# Supplementary Note: Sequence Variants of a Nanobody Against an IS200-like Transposase Domain

The target is a bacterial transposase IS200-like domain-containing protein, and the binder is a nanobody.

Target sequence: MSHTYAQNMIHVVFSTKDRRKSISLEFQPKMWAYSAAICKKQGIFVHAVGGMEDHVHFLIQVPPTMALAKAVLAIKSNSSRWANEEGHTFAWQQGCAPFSVSASIVPAVVRYIRDQKAHHRKMSFDEEFLVLLKKHGIEFDPNFVFG

Starting nanobody sequence: QVQLVESGGGLVQAGDSLRLSCAASGRSSSYYLMGWFRQALGKEREFVAVIALSSDVAYYTDSVKGRFTISRDNAKNTVYLQMNSLKPEDTAVYYCARGRVDFRYSISSEEGYPYWGQGTQVTVSS

Predicted starting complex, target first:
Amino acid sequence: MSHTYAQNMIHVVFSTKDRRKSISLEFQPKMWAYSAAICKKQGIFVHAVGGMEDHVHFLIQVPPTMALAKAVLAIKSNSSRWANEEGHTFAWQQGCAPFSVSASIVPAVVRYIRDQKAHHRKMSFDEEFLVLLKKHGIEFDPNFVFG
Amino acid sequence: QVQLVESGGGLVQAGDSLRLSCAASGRSSSYYLMGWFRQALGKEREFVAVIALSSDVAYYTDSVKGRFTISRDNAKNTVYLQMNSLKPEDTAVYYCARGRVDFRYSISSEEGYPYWGQGTQVTVSS
Repeated sequence: MSHTYAQNMIHVVFSTKDRRKSISLEFQPKMWAYSAAICKKQGIFVHAVGGMEDHVHFLIQVPPTMALAKAVLAIKSNSSRWANEEGHTFAWQQGCAPFSVSASIVPAVVRYIRDQKAHHRKMSFDEEFLVLLKKHGIEFDPNFVFG
Repeated sequence: QVQLVESGGGLVQAGDSLRLSCAASGRSSSYYLMGWFRQALGKEREFVAVIALSSDVAYYTDSVKGRFTISRDNAKNTVYLQMNSLKPEDTAVYYCARGRVDFRYSISSEEGYPYWGQGTQVTVSS
């Protein structure tokens, strides 16, 4: 076992295929809980998971030996398969947006992810995403597309 | 179906200002981004600016920051591009586009915008 001081704190966002409202309010707790269980089984520490009917946020700590793309793929493929086995017609949209998070703002990001319903009473996901891009100072570059 | 019609293009001198308008019609409950792209003669179409229709949150390509402002008037279903301190390199056909976040593509990529106007010519003489 390697000993490391590295922390890869990533706020990852992705959506349902075609932004369909496939994650009903009733289904959300099960989807979030199952996705957290996938993370645990893969050695990915999840600080928070939450979202809306058409998108999800994760704050995760990826092991130093695991590529971020592998972590996202594991979450997406396993949760999509499980959702369909549970009788939902479900698929994730290809791609995701990862944002690096410093340890000092983790509590704020956790609260943000947990408060998604309140956040989206008046704000669309598209507005939320533009805000995230501005907060992280991202020059928009196609390197966001994977997963 | 969403239809977009640009207007306000024209011939101006360097240093002048111009305001483009994009009037939207039709129904869209899923497409909350309105943007501007431009295509100079012999070049690929490039991103200029985008605004979220639920607020005034906007994002700009670097070459227009501080000079161009995108804004909206939801009562008129219209998005504006105020272009100040125009330069000859701003000469292009300007297209309004409507789309949404699609993680296959960056928000600066045409592929995220299924609806387009016909374009309006802006020519900036030196």

All structures and binding effects described here are computed predictions; none has been measured in a laboratory. Residues are numbered sequentially along each chain as shown, not by an antibody scheme. "The parent" is the best design so far, to which each variant is compared.

## D102F

The mutation D102F, in CDR3 of the starting design, gives a variant whose predicted affinity is much lower. In the parent, D102 is a minor contributor, coming only loosely near the target's loop residue Q93. In the variant, F102 has no reliably predicted position, so no new contact can be credited to it. A plausible reason is that a large, greasy aromatic ring is a poor substitute for a small charged side chain beside polar loop residues. The starting design remains the parent.

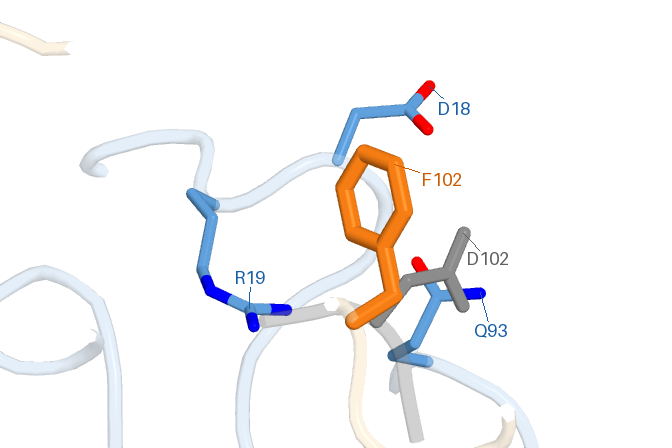
Close-up of D102F near target residues D18, R19 and Q93, with the old side chain in gray, the new one in orange and the target's residues in blue. Dashes in these pictures mark polar contacts in a single prediction; some don't hold up in repeat predictions, and the text doesn't count them.

## Y32N

With Y32N, in CDR1, predicted affinity rises. The tyrosine of the parent rests against S124 and D126 of the target, and the asparagine that replaces it touches the same two residues. The contact list therefore does not show where the gain comes from. One inference is that a compact, polar amide suits a serine and an acid better than a bulky aromatic ring does. N32 is carried forward, and this variant becomes the parent.

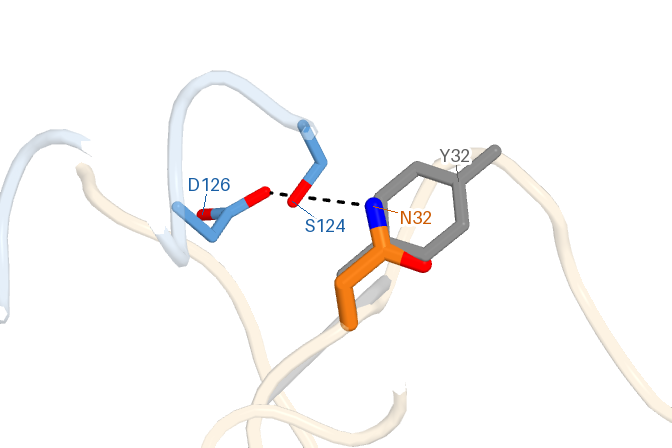
Close-up of Y32N beside target residues S124 and D126.

## Y59R, S106T and I107P

This variant combines Y59R in CDR2 with S106T and I107P in CDR3, and its predicted affinity is much lower than the parent's. Before the change, Y59 packs against L133 of the target, I107 covers L130 and L133, and S106 sits loosely near F140, D141, P142 and N143. Afterwards, none of the three new residues is placed with confidence. Arginine and proline both replace side chains that meet leucines, and losing that greasy contact is a likely cost. The three mutations arrive together, however, so the fall cannot be assigned to any one of them. The parent is unchanged.

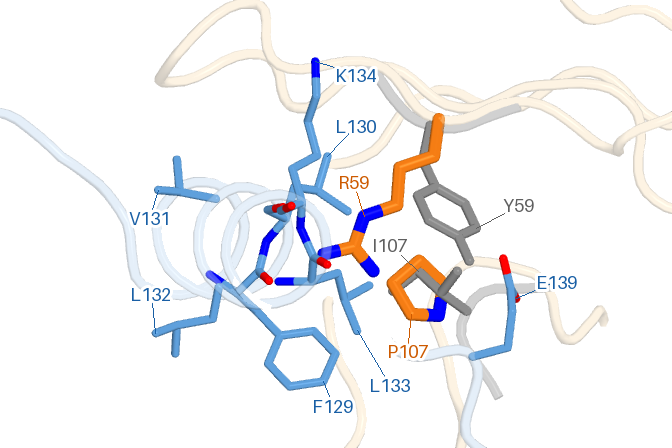
Close-up of Y59R and I107P, laid onto the earlier design's pose, near target residues L130, L133, K134 and E139.

## I107N

I107N, a single CDR3 mutation, leaves predicted affinity much lower. I107 of the parent lies against L130 and L133, two leucines on a helix of the target. N107 loses both and touches F140 in a nearby loop instead. Asparagine is strongly polar and offers little to a leucine surface, which probably explains much of the loss. The parent keeps its isoleucine.

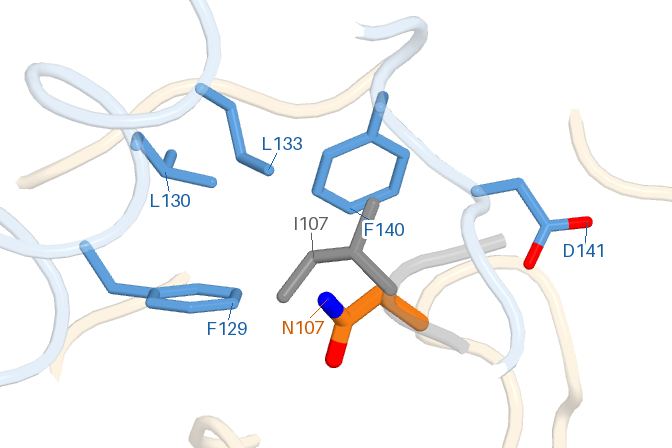
Close-up of I107N near target residues L130, L133 and F140.

## S54R

Replacing S54 in CDR2 with arginine, S54R, leaves predicted affinity essentially unchanged. The parent's serine makes a hydrogen bond to E127 of the target. The arginine gives up that bond and hovers loosely near K122 and E127. Its positive charge should be attracted to the glutamate and repelled by the lysine, so the two effects may roughly cancel. With no gain to keep, the parent stands.

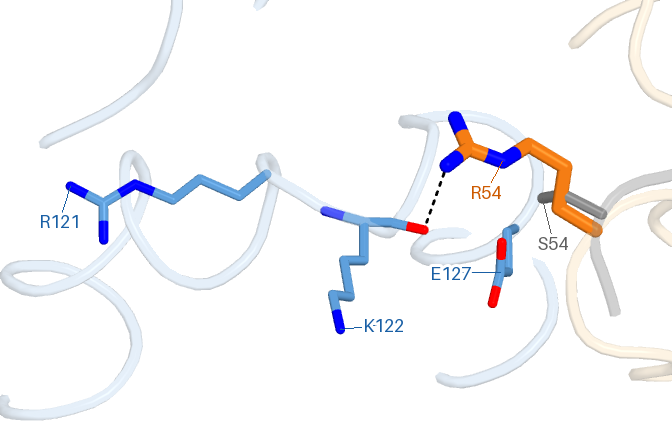
Close-up of S54R near target residues K122 and E127.

## V101P

The CDR3 mutation V101P makes predicted affinity much lower. V101 does two jobs in the parent: its backbone hydrogen-bonds to R19 and D126 of the target, while its side chain packs against F125, D126 and F129. P101 still touches D126 and F129 but loses F125 and both backbone hydrogen bonds. Nearby, S108 gains a hydrogen bond to E139, and R104 no longer packs against Q93. Because proline restricts the backbone, the lost backbone bonds are the likeliest source of the damage. The variant is not carried forward.

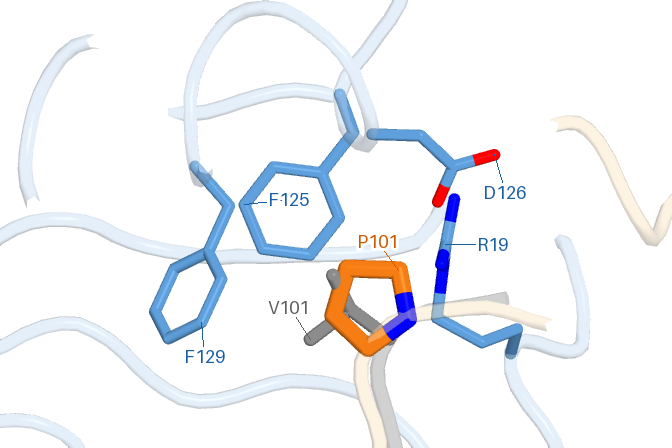
Close-up of V101P with target residues R19, F125, D126 and F129.

## L33F

For L33F, in CDR1, predicted affinity is again much lower than the parent's. The direct contacts barely register the change: leucine and phenylalanine both pack against D126 and L130 of the target. What differs is a neighbor, since the binder's I107 loses its contact with L130. The larger aromatic ring may crowd a space that leucine fills well, though the contacts alone do not account for so large a drop. L33 stays in the parent.

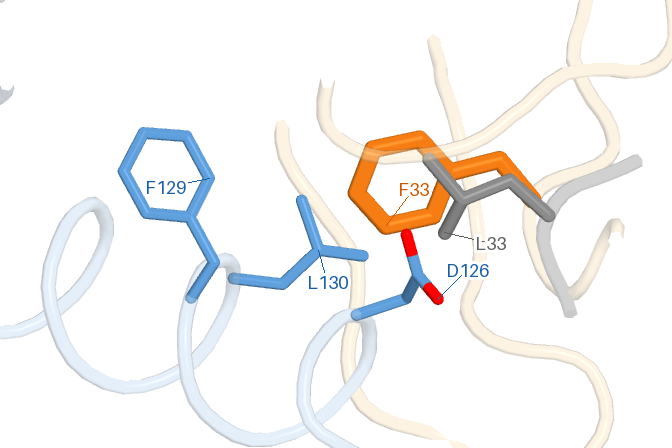
Close-up of L33F against target residues D126 and L130.

## D102L

D102L returns to the CDR3 position beside Q93, and predicted affinity falls, though less severely than with phenylalanine there. L102 is placed with more confidence than F102 and packs against D18 of the target. Around it, R104 gains a side-chain hydrogen bond to Q94 but loses its packing on Q93, and I107 loses L130. A greasy side chain against an acidic residue is a weak match, which may be why the added contact does not help. D102 remains in the parent.

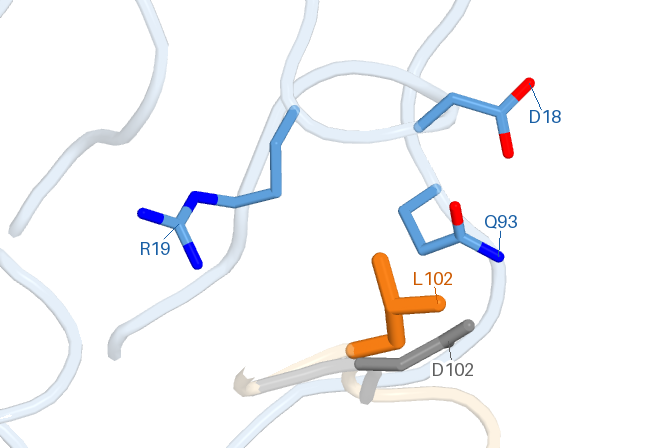
Close-up of D102L near target residues D18, R19 and Q93.

## R104F, Y105L and S106K

Three neighboring CDR3 mutations, R104F, Y105L and S106K, together give a much lower predicted affinity. In the parent, R104 packs against Q93 and pairs backbone to backbone with Q94 of the target, while Y105 and S106 make only loose contacts. The new F104 packs against Q94, G95, F144 and V145, K106 reaches D141, and L105 stays peripheral. Y59 also gains a contact with E139. Against these additions, the backbone pairing with Q94 disappears, as does the hydrogen bond from R100 to the backbone of D18. Those losses may outweigh the new contacts, but the roles of the three mutations cannot be separated. The parent is kept.

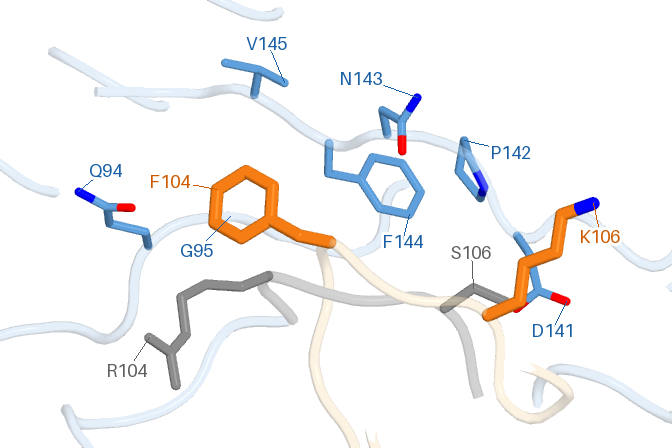
Close-up of R104F and S106K near target residues Q94, G95, D141, F144 and V145.

## Y59M

The CDR2 mutation Y59M gives a higher predicted affinity. Y59 packs against L133 in the parent; M59 keeps that contact and adds K134 on the same target helix. Next to it, the backbone of A58 gains a hydrogen bond to K134. Methionine is greasy and flexible, so it can plausibly lie along both the leucine and the carbon chain of the lysine. The variant becomes the new parent, now carrying N32 and M59.

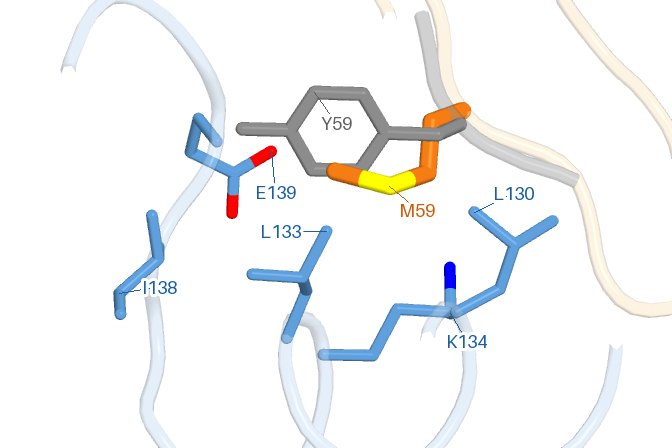
Close-up of Y59M against target residues L133 and K134.

## S106L

With S106L, in CDR3, predicted affinity is about the same as the parent's. The serine is only loosely near D141 and P142 of the target, whereas the leucine packs against D141. Elsewhere, D62 of the binder gains a contact with F140. A greasy side chain gains little from an acidic partner, which may be why closer contact brings no benefit. The parent does not change.

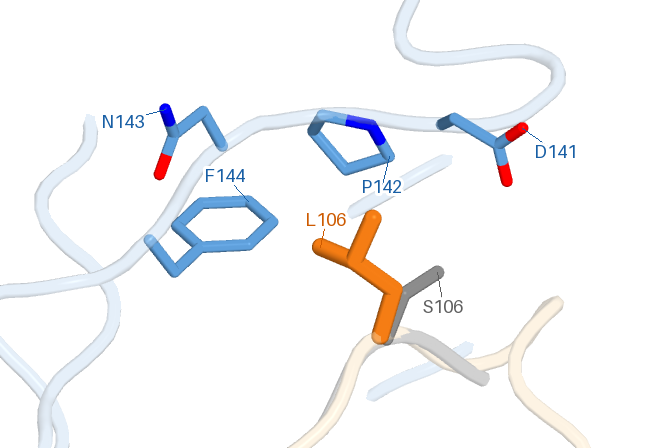
Close-up of S106L near target residues D141 and P142.

## I51V

I51V, in CDR2, has no appreciable effect on predicted affinity. Both the isoleucine and the valine sit loosely near L130 of the target without packing firmly. The mutation trims a greasy side chain only slightly at a position with little direct contact, so a flat result is unsurprising. I51 is retained.

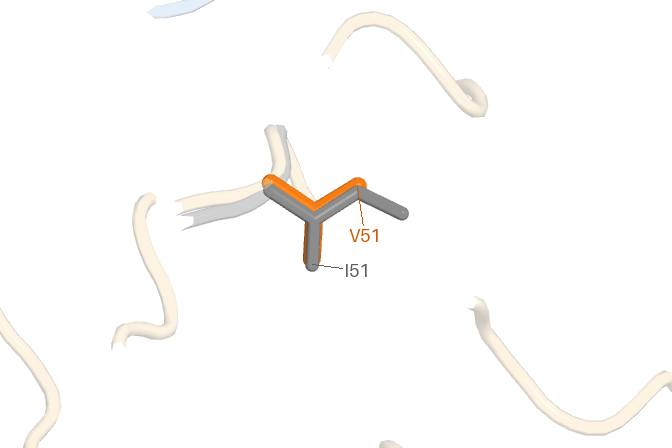
Close-up of I51V, with no target residue close enough to be drawn.

## N32H

At the CDR1 position already changed from tyrosine, N32H keeps predicted affinity level with the parent. N32 packs against S124 and D126 and hydrogen-bonds to D126 through its side chain. H32 packs against the same pair, but the hydrogen bond to D126 now comes from its backbone. Both side chains are polar and compatible with an acidic neighbor, which fits the small difference between them. The parent keeps N32.

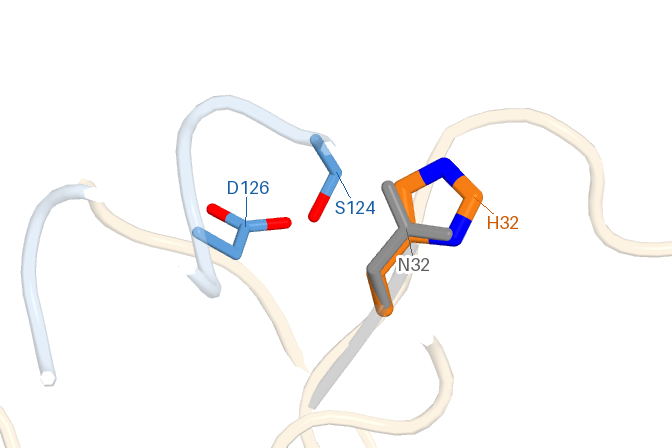
Close-up of N32H beside target residues S124 and D126.

## I107T

I107T revisits the CDR3 isoleucine, and here predicted affinity holds steady. The parent's I107 packs against F129, L130 and L133; T107 keeps only F129. Threonine, though polar, retains a methyl group, which may help it do better here than asparagine. The two were tested in different parents, however, so the comparison is not exact. The lost leucine contacts would suggest a penalty, and the contacts do not explain its absence. I107 stays.

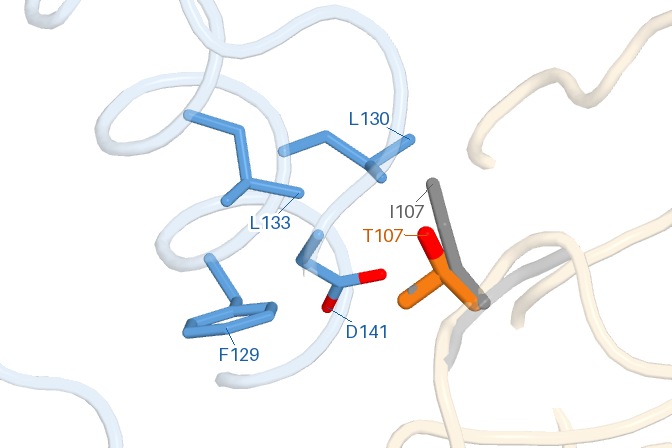
Close-up of I107T near target residues F129, L130 and L133.

## F103E

F103E, in CDR3, lowers predicted affinity. F103 is the most deeply engaged residue of the parent, touching V13, F14, S15, G95, C96, A97, F125 and F129 of the target. E103 keeps F14, S15, G95 and C96 and gains hydrogen bonds to both the side chain and the backbone of S15, but it loses the other four. Further off, N32 loses S124, V101 loses its backbone bond to R19, and R104 loses Q93. A negative charge probably sits poorly in such a greasy site, even with new hydrogen bonds. The parent is retained.

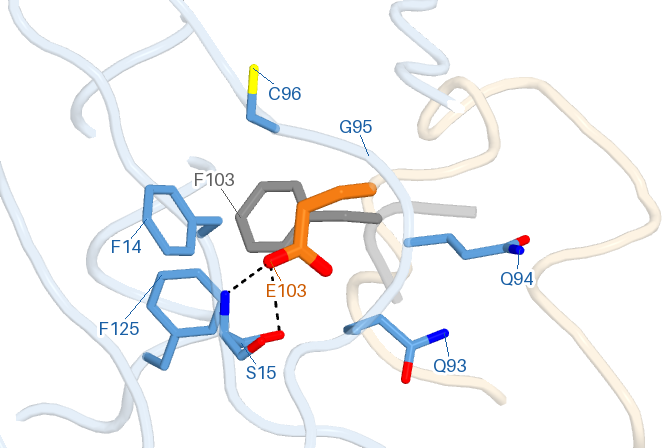
Close-up of F103E near target residues F14, S15, G95, C96 and F125.

## V101G

V101G makes predicted affinity much lower. The parent's valine combines backbone hydrogen bonds to R19 and D126 with packing on F125, D126 and F129. G101 has no confidently predicted placement, so none of these contacts can be relied on. Glycine has no side chain to pack and makes the loop more flexible, a likely double cost at this position. V101 remains.

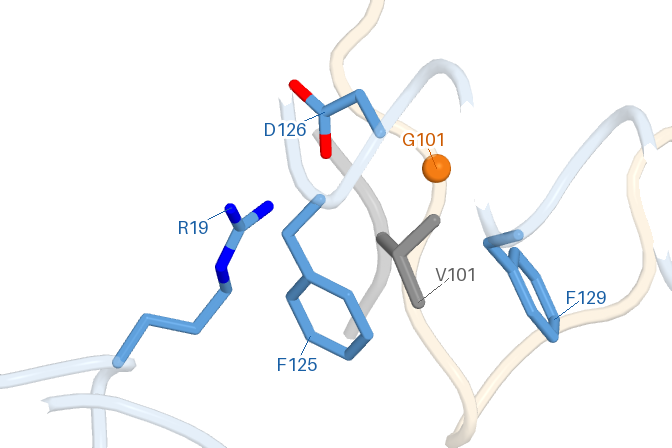
Close-up of V101G with target residues R19, F125, D126 and F129.

## S55E, F103N and S109K

This variant joins S55E in CDR2 to F103N and S109K in CDR3, and its predicted affinity is far below the parent's. S55 hydrogen-bonds to and packs against E127 of the target, F103 fills its broad greasy site, and S109 has no steady contact. All three replacements lack a confident placement. Glutamate facing E127 would bring like charges together, and asparagine is a poor greasy filler, so either could contribute; the combination does not say how much. The parent is unchanged.

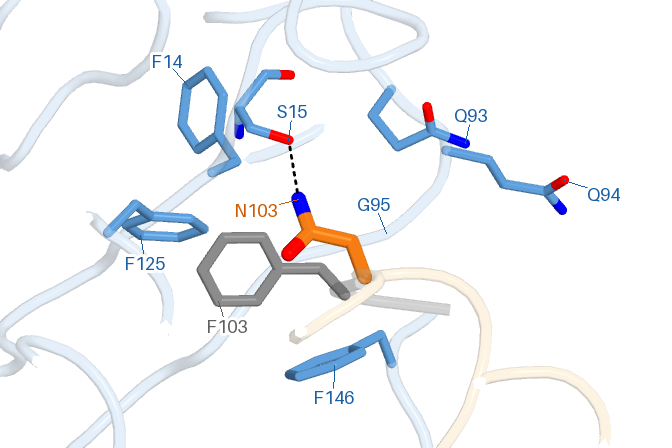
Close-up of F103N near target residues F14, S15, Q94, G95 and F125.

## S54T, F103L and G112T

S54T in CDR2 is combined with F103L and G112T in CDR3, and predicted affinity is higher than the parent's. T54 keeps the hydrogen bond to E127, adds one to S124 and packs against S124. L103 touches only F14 and F129, far fewer residues than F103 did, yet it remains greasy. Neither G112 nor T112 has a steady target contact, and N32 loses its packing on S124. The added contacts of T54 are a plausible source of the gain, but no variant tests the three mutations separately. All three are carried forward.

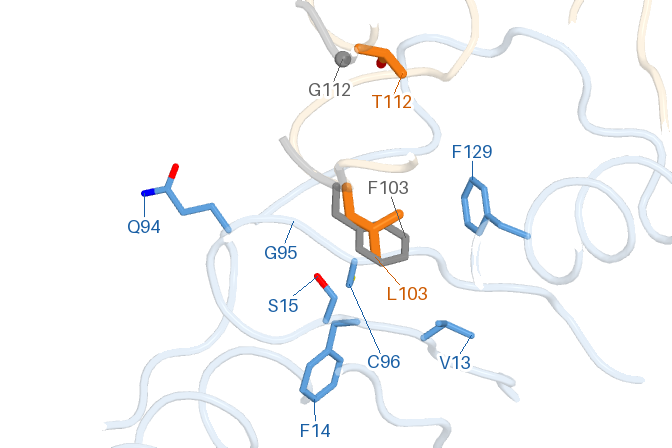
Close-up of F103L and G112T near target residues F14, G95, C96 and F129.

## Final design

The last variant is the overall best. It differs from the starting design by Y32N, S54T, Y59M, F103L and G112T, and its predicted affinity is much higher than that of the start.

Final nanobody sequence: QVQLVESGGGLVQAGDSLRLSCAASGRSSSYNLMGWFRQALGKEREFVAVIALTSDVAMYTDSVKGRFTISRDNAKNTVYLQMNSLKPEDTAVYYCARGRVDLRYSISSEETYPYWGQGTQVTVSS

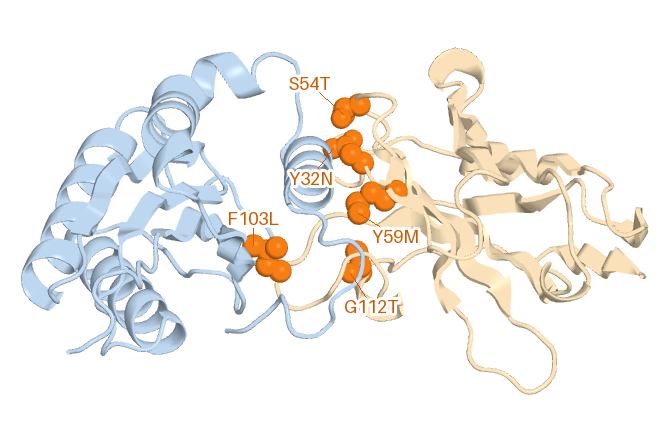
The whole final complex, with the target in pale blue, the binder in pale orange and the side chains that differ from the start as orange spheres.

## What this target favors in a binder

The predictions favor a binder that lays greasy side chains along the target helix containing F129, L130 and L133, with polar groups at its S124, D126 and E127 end.

Position 101 appears the least tolerant: valine supplies both packing and backbone hydrogen bonds, and proline and glycine both fare much worse. Position 33 favors leucine over the larger phenylalanine. Position 103 favors a greasy side chain near F14 and F129. Glutamate is unfavorable there, asparagine is suspect only as part of a combination, and leucine is acceptable within a successful one.

Position 107 suits isoleucine. Threonine is tolerated, asparagine is not, and proline appears only in a failed combination. At position 59, methionine is predicted to improve on tyrosine by reaching L133 and K134.

Near the acidic residues, small polar side chains do well. Asparagine or histidine suits position 32 beside D126. Position 54 accepts serine or arginine equally, and threonine may be better, though its benefit is not isolated. Serine at position 55 contacts E127, where an added negative charge is best avoided on general grounds. Position 102 favors aspartate over phenylalanine or leucine, even though its own contact is slight. The backbone pairing of R104 with Q94 also seems worth preserving, though only a combined variant disturbs it. Positions 51 and 106 tolerate the single changes tried and offer little predicted leverage.